# Designing a minibinder for a PaaI family thioesterase

The target is a PaaI family thioesterase from an uncultured Veillonella species.

Target sequence: MTLVDQLGIEYLRLTDEGFESAMTLNEFHQQPYGLLNGGAILAYCEAIAGEASNKLGTADYEALKKAAGIDDAAHATDYEELKVVAGTRADKSGQKDFVQMNLMAKGVQDERLAAQLAKGPYVAVGQTVTGQHLNSMKSMGRVIATGTLIKKGNRNHVWQIDIRNEEGLRISQVTVVNALIYPMGAKGK

Starting binder: QEMSRSERRDELKRNFRYYARRYREGGSKEDKSKALELLVSLLELNDDDDDDDDDDFIREAARALNA

Predicted starting complex, target first:
Amino acid sequence: MTLVDQLGIEYLRLTDEGFESAMTLNEFHQQPYGLLNGGAILAYCEAIAGEASNKLGTADYEALKKAAGIDDAAHATDYEELKVVAGTRADKSGQKDFVQMNLMAKGVQDERLAAQLAKGPYVAVGQTVTGQHLNSMKSMGRVIATGTLIKKGNRNHVWQIDIRNEEGLRISQVTVVNALIYPMGAKGK
Amino acid sequence: QEMSRSERRDELKRNFRYYARRYREGGSKEDKSKALELLVSLLELNDDDDDDDDDDFIREAARALNA
């Protein structure tokens, strides 16, 4: 059971360009006097921006496969299957080389392209979360989060998140900067 | 004169767009292959780089080569 599991997050719309989400509030989210904890809002925003950035990483990986024609290749192998098998290797460099060799054996003839594919999708790690808490509210009902991607960089994503109560009152404005990493390619190259 | 990484990145994007357009217009395998080579070169440059432009080029590339 993770912190994120306890927050009570619902995704109303989650795409690689933006999102809308709700968080149902109860005593778990309160500060000592029953108001919504500003820290709970920040944890919420980091969680939803992280998920949104991970979706971008997957979408960009699929776009690379599509550009390379891999989706049409009869012998293309699912990266996730190769990653599971590669995960039994002693080190990350050997794992990436294993994935690359298997892509080439299955029909990805260009070694440089296979090396890029062997990196897999990037994932997000939260780098900063900065919030302006504009109005208080009781820790009851829901907050509605609307996220907009305001920078899609090679190293970072920047999300702007608008937090409102169900009546439309702005509770917080939050900026999340995610660092982007390649878990398999972060070492050994 | 050595080009900056930003200038090199812009050059790679321009050259990619040139060959991708030719591929879309004429269907040449050589044009597609050249465009893909340039995309890979751009990705390799990104791996080494602290430059962080705001773009969505990988999706542009996917559309250009599969339209």
């Amino acid at each position: 059971m993770t912190l994120v599991d306890q927050l009570g997050i619902e995704y109303l719309r989650l795409t690689d360009e933006g999102f809308e989400s709700a968080m149902t509030l109860n005593e778990f989210h309160q500060q000592p006097y029953g108001l919504l904890n500003g820290g709970a809002i920040l944890a919420y925003c980091e969680a939803i921006a992280g998920e949104a950035s991970n979706k971008l990483g997957t979408a960009d990986y699929e776009a690379l496969k599509k550009a390379a024609g891999i989706d049409d290749a009869a012998h293309a192998t699912d990266y996730e299957e190769l990653k599971v098998v590669a995960g039994t290797r002693a080190d990350k460099s050997g794992q990436k080389d294993f994935v690359q060799m298997n892509l080439m054996a299955k029909g990805v003839q260009d070694e440089r392209l296979a090396a890029q594919l062997a990196k897999g999708p990037y994932v997000a790690v939260g780098q900063t979360v900065t919030g302006q808490h504009l109005n208080s509210m009781k820790s009851m009902g829901r907050v509605i989060a609307t996220g907009t991607l305001i920078k899609k960089g090679n190293r970072n994503h920047v999300w702007q998140i608008d937090i409102r109560n169900e009546e439309g009152l702005r509770i917080s404005q939050v900026t999340v900067v995610n660092a982007l990493i390649y878990p398999m390619g972060a070492k050994g190259k | 004169q050595e080009m900056s990484r930003s200038e090199r990145r812009d050059e790679l994007k321009r050259n990619f767009r040139y060959y991708a357009r030719r591929y879309r217009e004429g269907g040449s395998k050589e044009d597609k292959s050249k465009a893909l080579e340039l995309l890979v070169s751009l990705l390799e440059l990104n791996d080494d780089d602290d430059d962080d432009d705001d773009d969505d080029f990988i999706r542009e590339a996917a559309r250009a080569l599969n339209a």

All structures and binding outcomes here are computed rather than measured.

## The central loop and its flanking helices

Problem: Do aspartate in place of binder Asn46 and phenylalanine in place of Arg59 help or harm predicted binding?

Solution: They harm it. Asn46, in the second helix, hydrogen-bonds to target Asn154 and Arg155, which aspartate only grazes. In the third helix, Phe59 trades arginine's salt bridges with target Asp16 and Asp60 for packing against Asp60, Leu64 and Tyr122. The binder shifts, and either replacement could be responsible. The starting design stays.

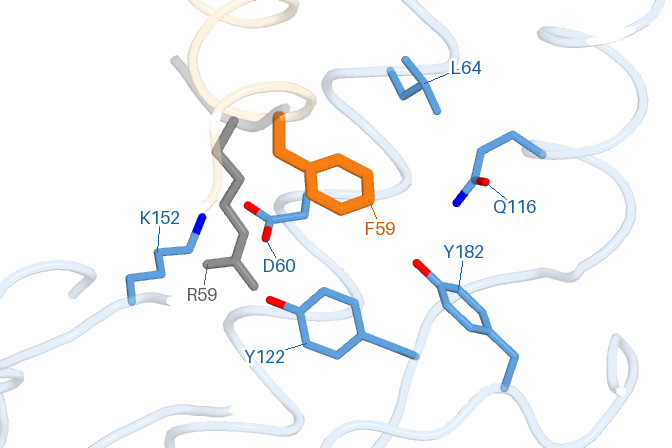
Phenylalanine in place of Arg59 near target Asp60, Leu64 and Tyr122, with the old binder overlaid on the new pose; old side chains are gray, new ones orange and target residues blue. Here and below, any dashes link polar atoms that lie close in one sampled model; a bond that most other predictions lack is treated as absent in the text.

Problem: Would threonine in place of binder Gly26 and alanine in place of Asp54 be worth keeping?

Solution: Not especially; predicted binding barely changes, and neither is kept. Position 26, in the first helix, makes no lasting target contact either way. In the loop, Asp54 rests against target Lys151 and hydrogen-bonds to the backbone of Lys152. Alanine merely brushes Lys152 and Asn154, so those interactions seem dispensable.

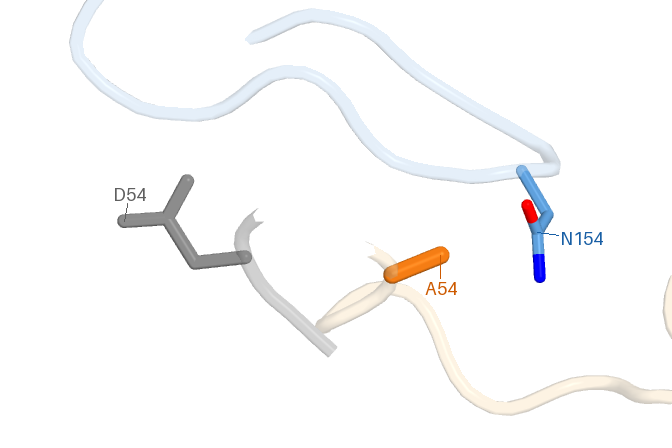
Alanine in place of Asp54 near target Asn154, with the old binder overlaid on the new pose.

Problem: Is the variant with tyrosine in place of binder Asp55 and tryptophan in place of Ala62 a predicted downgrade?

Solution: Yes, a large one, and it is discarded. No reliable binding pose emerges. Asp55 originally pairs backbones with target Lys152, while Ala62, in the third helix, lies against target Ala63. Either aromatic ring may be too bulky for such close quarters.

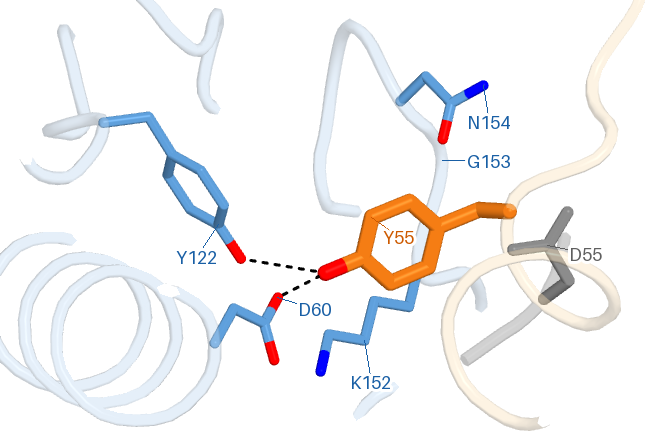
Tyrosine in place of Asp55, with target Tyr122, Lys152 and Asn154.

Problem: Do methionine in place of binder Glu44 and asparagine in place of Asp50 improve predicted affinity?

Solution: No, it drops sharply, leaving the pose uncertain, and the starting design remains. Glu44, in the second helix, forms a salt bridge with target Arg112 that methionine cannot make. That seems the likelier cost, since loop residue Asp50 hardly reaches target Arg155, although both replacements remove a negative charge.

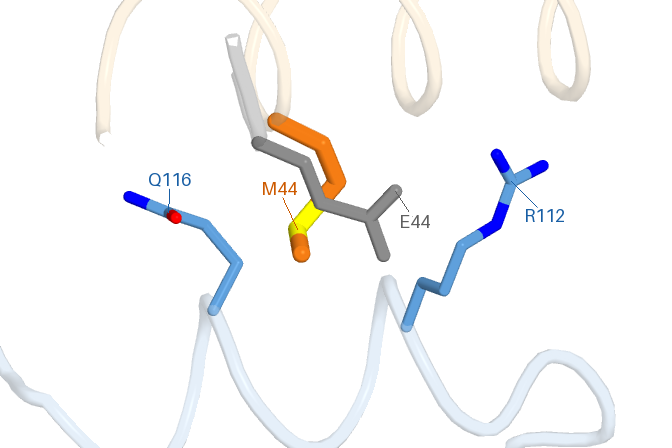
Methionine in place of Glu44, with target Arg112 and Gln116.

Problem: Are glycine in place of binder Val40 and phenylalanine in place of Arg59 expected to enhance or reduce affinity?

Solution: They are expected to enhance it greatly, making this the best design so far. Val40, in the second helix, packs against target Arg112 and Leu113, whereas glycine only skims Asp110 and Arg112. Phe59 again exchanges salt bridges for packing against target Asp60, Leu64 and Tyr122, and removes a positive charge near Lys152.

The binder shifts: its Lys32 hydrogen-bonds to the backbone of target Ala67, Glu37 bonds through its backbone to target Arg112, and Leu43 moves from target Leu64 to Leu113. Phe59 also appears in the first variant, so its partner matters. Perhaps glycine makes room for a better fit, or perhaps Asp46 masks a benefit of the ring.

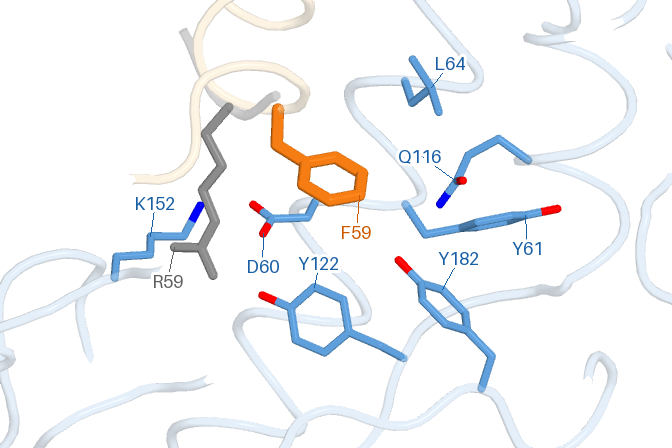
Phenylalanine in place of Arg59 near target Asp60, Leu64 and Tyr122, with the old binder overlaid on the new pose.

## The third helix and its neighbours

Problem: Do alanine in place of binder Asp54 and alanine in place of Asn66 help or harm predicted binding?

Solution: They harm it and are not kept. Position 54 retains its backbone pairing with target Asn154. Asn66, near the binder's end, hydrogen-bonds to the backbones of target Ala63 and Ala67, but alanine only touches Lys66. Losing the amide is the more plausible cause, as Ala54 seems tolerated earlier. The salt bridge from binder Asp55 to target Lys151 also disappears.

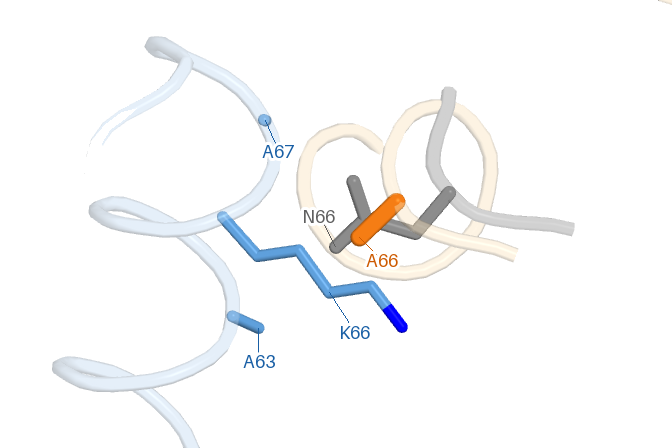
Alanine in place of Asn66, with target Ala63, Lys66 and Ala67.

Problem: Would asparagine in place of binder Leu39 and glutamine in place of Arg63 be worth keeping?

Solution: No, predicted binding declines steeply, with no dependable pose. Leu39, in the second helix, packs against target Leu113, a greasy partner ill suited to asparagine. Arg63 lies against target Asp60 and Ala63 and forms a salt bridge with Asp60, which neutral glutamine cannot reproduce. Either loss might explain the result.

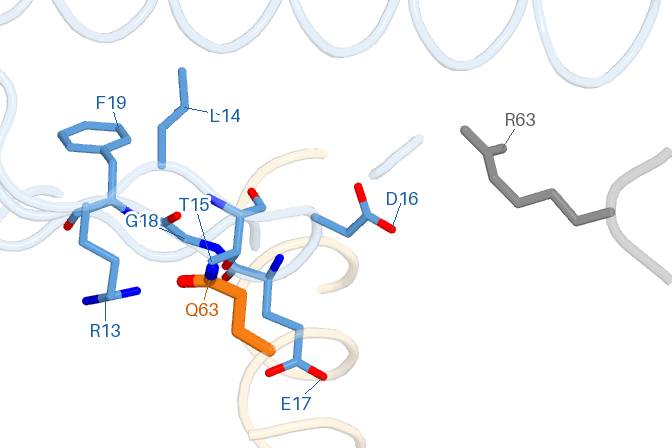
Glutamine in place of Arg63, with the variant overlaid on the earlier design's pose and target Arg13 through Phe19 drawn.

Problem: Is the variant with serine in place of binder Leu43 and glutamate in place of Asn66 a predicted downgrade?

Solution: Yes, a severe one with no trustworthy pose, so it is dropped. Leu43 packs against target Leu113 and Gln116, and serine offers little hydrophobic surface. Glutamate cannot donate Asn66's side-chain hydrogen bonds to the target backbone. Both changes may contribute.

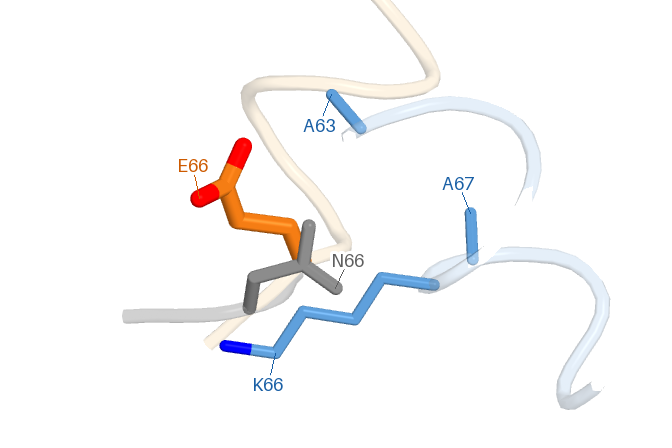
Glutamate in place of Asn66, with target Ala63, Lys66 and Ala67.

Problem: Do histidine in place of binder Asp56 and methionine in place of Ala62 improve predicted affinity?

Solution: No, it falls heavily and the pose is unresolved, so both are set aside. Loop residue Asp56, though near the like charge of target Asp60, holds target Lys152 through backbone pairing, packing and a salt bridge. Histidine lacks the negative charge. Ala62 nestles against target Ala63 and Leu64, where methionine, like tryptophan, may be too large.

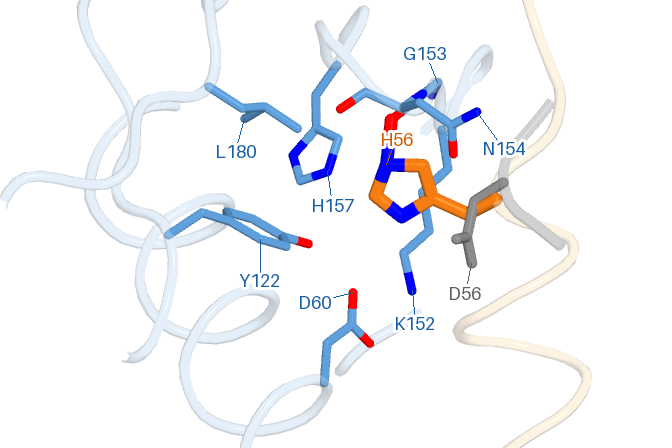
Histidine in place of Asp56, with target Asp60, Lys152 and Asn154.

Problem: Are tyrosine in place of binder Phe59 and leucine in place of Arg63 expected to enhance or reduce affinity?

Solution: They are expected to reduce it greatly, and neither carries forward. Tyr59 still touches target Asp60 but loses Leu64 and Tyr122, perhaps because its hydroxyl fits poorly. Leu63 has no lasting target contact, forfeiting the salt bridge with Asp60. The loop's hold on target Lys151 and Lys152 also loosens. The two effects cannot be separated.

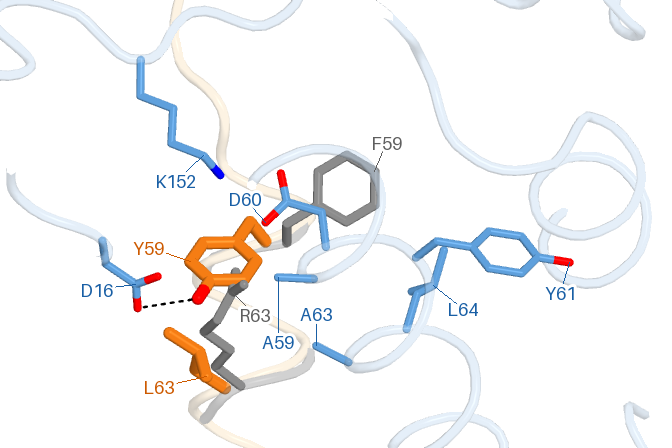
Tyrosine in place of Phe59 and leucine in place of Arg63, with target Asp60, Ala63 and Leu64.

Problem: Do serine in place of binder Asp56 and lysine in place of Asn66 help or harm predicted binding?

Solution: They harm it badly and are discarded. Ser56 keeps the backbone pairing with target Lys152 and adds a hydrogen bond to Asn154, but loses the salt bridge and packing. Lys66 of the binder gives up all of asparagine's steady contacts. A new salt bridge from binder Glu60 to target Lys152 apparently cannot compensate.

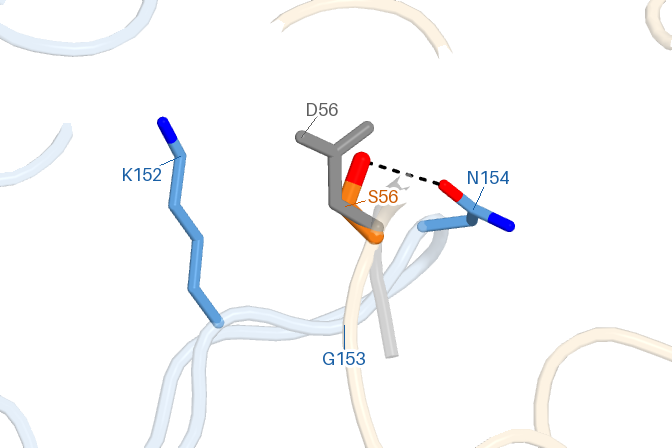
Serine in place of Asp56, with target Lys152, Gly153 and Asn154.

## Along the second helix and beyond

Problem: Would leucine in place of binder Glu37 and glutamate in place of Asp54 be worth keeping?

Solution: Not especially; predicted binding holds steady, and neither is adopted. Position 37 still hydrogen-bonds to target Arg112, and position 54 to target Asn154. Both use their backbones, which probably explains why different side chains serve.

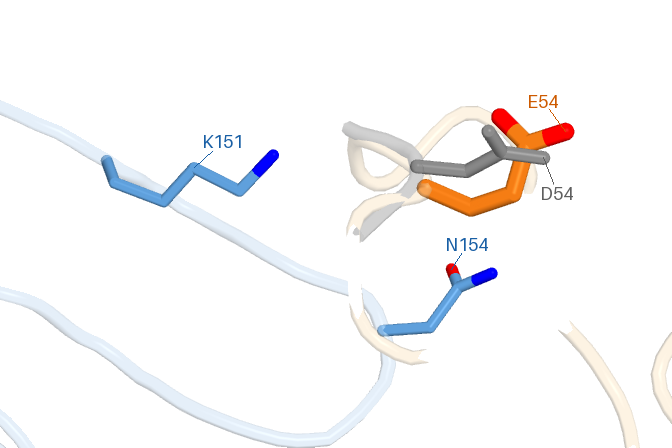
Glutamate in place of Asp54, with target Lys151 and Asn154.

Problem: Is the variant with isoleucine in place of binder Leu43 and alanine in place of Asp54 a predicted downgrade?

Solution: No, it is an upgrade and becomes the best design so far. Ile43 keeps leucine's packing against target Leu113 and Gln116, and Ala54 keeps the backbone pairing with Asn154. Nearby, binder Asn46 gains a hydrogen bond to target Asn154, and Asp47 a salt bridge with target Lys119. Isoleucine's different branching may seat the helix better, though no variant tests it alone.

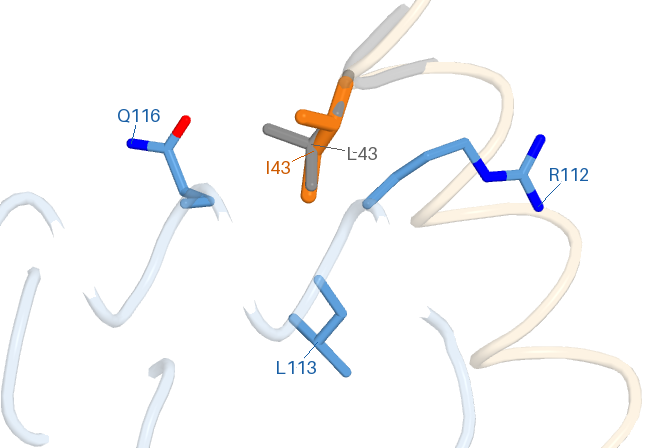
Isoleucine in place of Leu43, with target Arg112, Leu113 and Gln116.

Problem: Do threonine in place of binder Ser4 and glutamate in place of Ala64 improve predicted affinity?

Solution: No, it stays about level, and neither is retained. Position 4, in the opening loop, and position 64, in the third helix, make no lasting target contact before or after. Binder Gly40 loses a backbone hydrogen bond to target Arg112, at no evident cost.

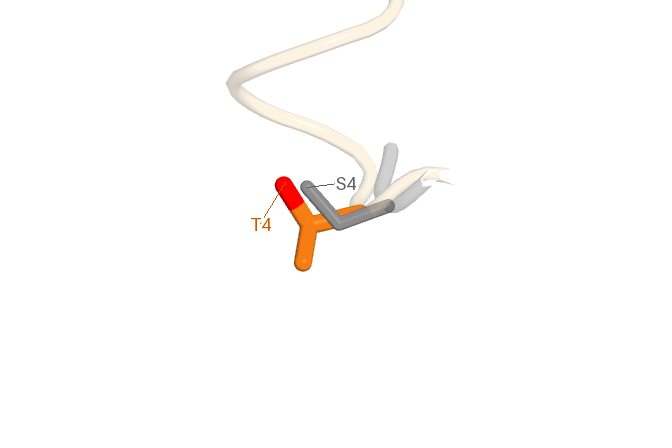
Threonine in place of Ser4, with no target residue near enough to draw.

Problem: Are serine in place of binder Lys32 and lysine in place of Arg63 expected to enhance or reduce affinity?

Solution: They are expected to reduce it sharply, and both are dropped. Ser32, in the second helix, loses lysine's hydrogen bond to the backbone of target Ala67. Lys63 preserves the salt bridge with target Asp60, but not arginine's packing there or its hydrogen bond to the backbone of target Ala59. Loop contacts with target Lys151 and Lys152 also lapse. Charge alone may not suffice at 63, though Ser32 could be responsible.

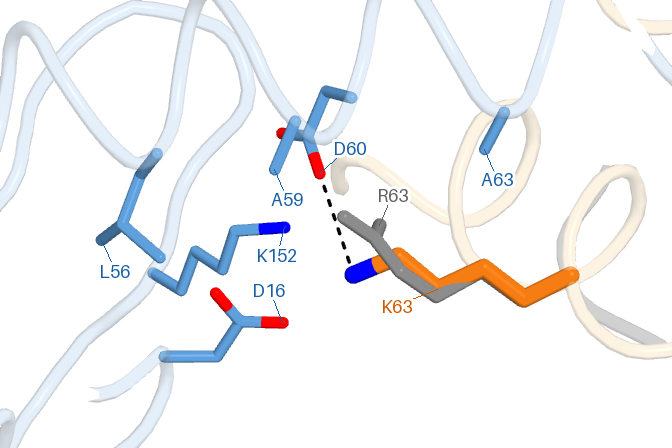
Lysine in place of Arg63, with target Ala59, Asp60 and Ala63.

## The interface as a whole

The best design overall carries Gly40, Ile43, Ala54 and Phe59. It is predicted to bind far better than the starting design, with a confidently modelled interface.

Final binder: QEMSRSERRDELKRNFRYYARRYREGGSKEDKSKALELLGSLIELNDDDDDDDADDFIFEAARALNA

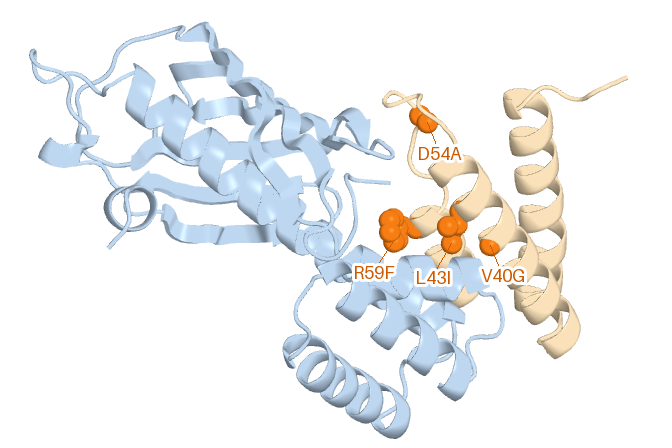
The final complex, with the target pale blue, the binder pale orange and side chains that differ from the start as orange spheres.

Because replacements come in pairs, preferences at single positions are inferences. Along the binder's second helix, the predictions favor glycine at 40 together with Phe59, hydrophobic Leu39 and Ile43 toward target Leu113, and acidic Glu44 and Asp47 for target Arg112 and Lys119. They also favor keeping Lys32 and Asn46 for their hydrogen bonds.

In the loop, they favor aspartates at 55 and 56 for target Lys151 and Lys152. In the third helix, they favor phenylalanine at 59 against target Leu64 and Tyr122, a small alanine at 62, arginine at 63 for target Asp60, and asparagine at 66 for the target backbone.

Binder positions 4, 26, 37, 54 and 64 appear tolerant. The predictions argue against bulk at 55 or 62, small polar residues at 39 or 43, loss of the acids at 44 or 56, and replacing Arg63 or Asn66.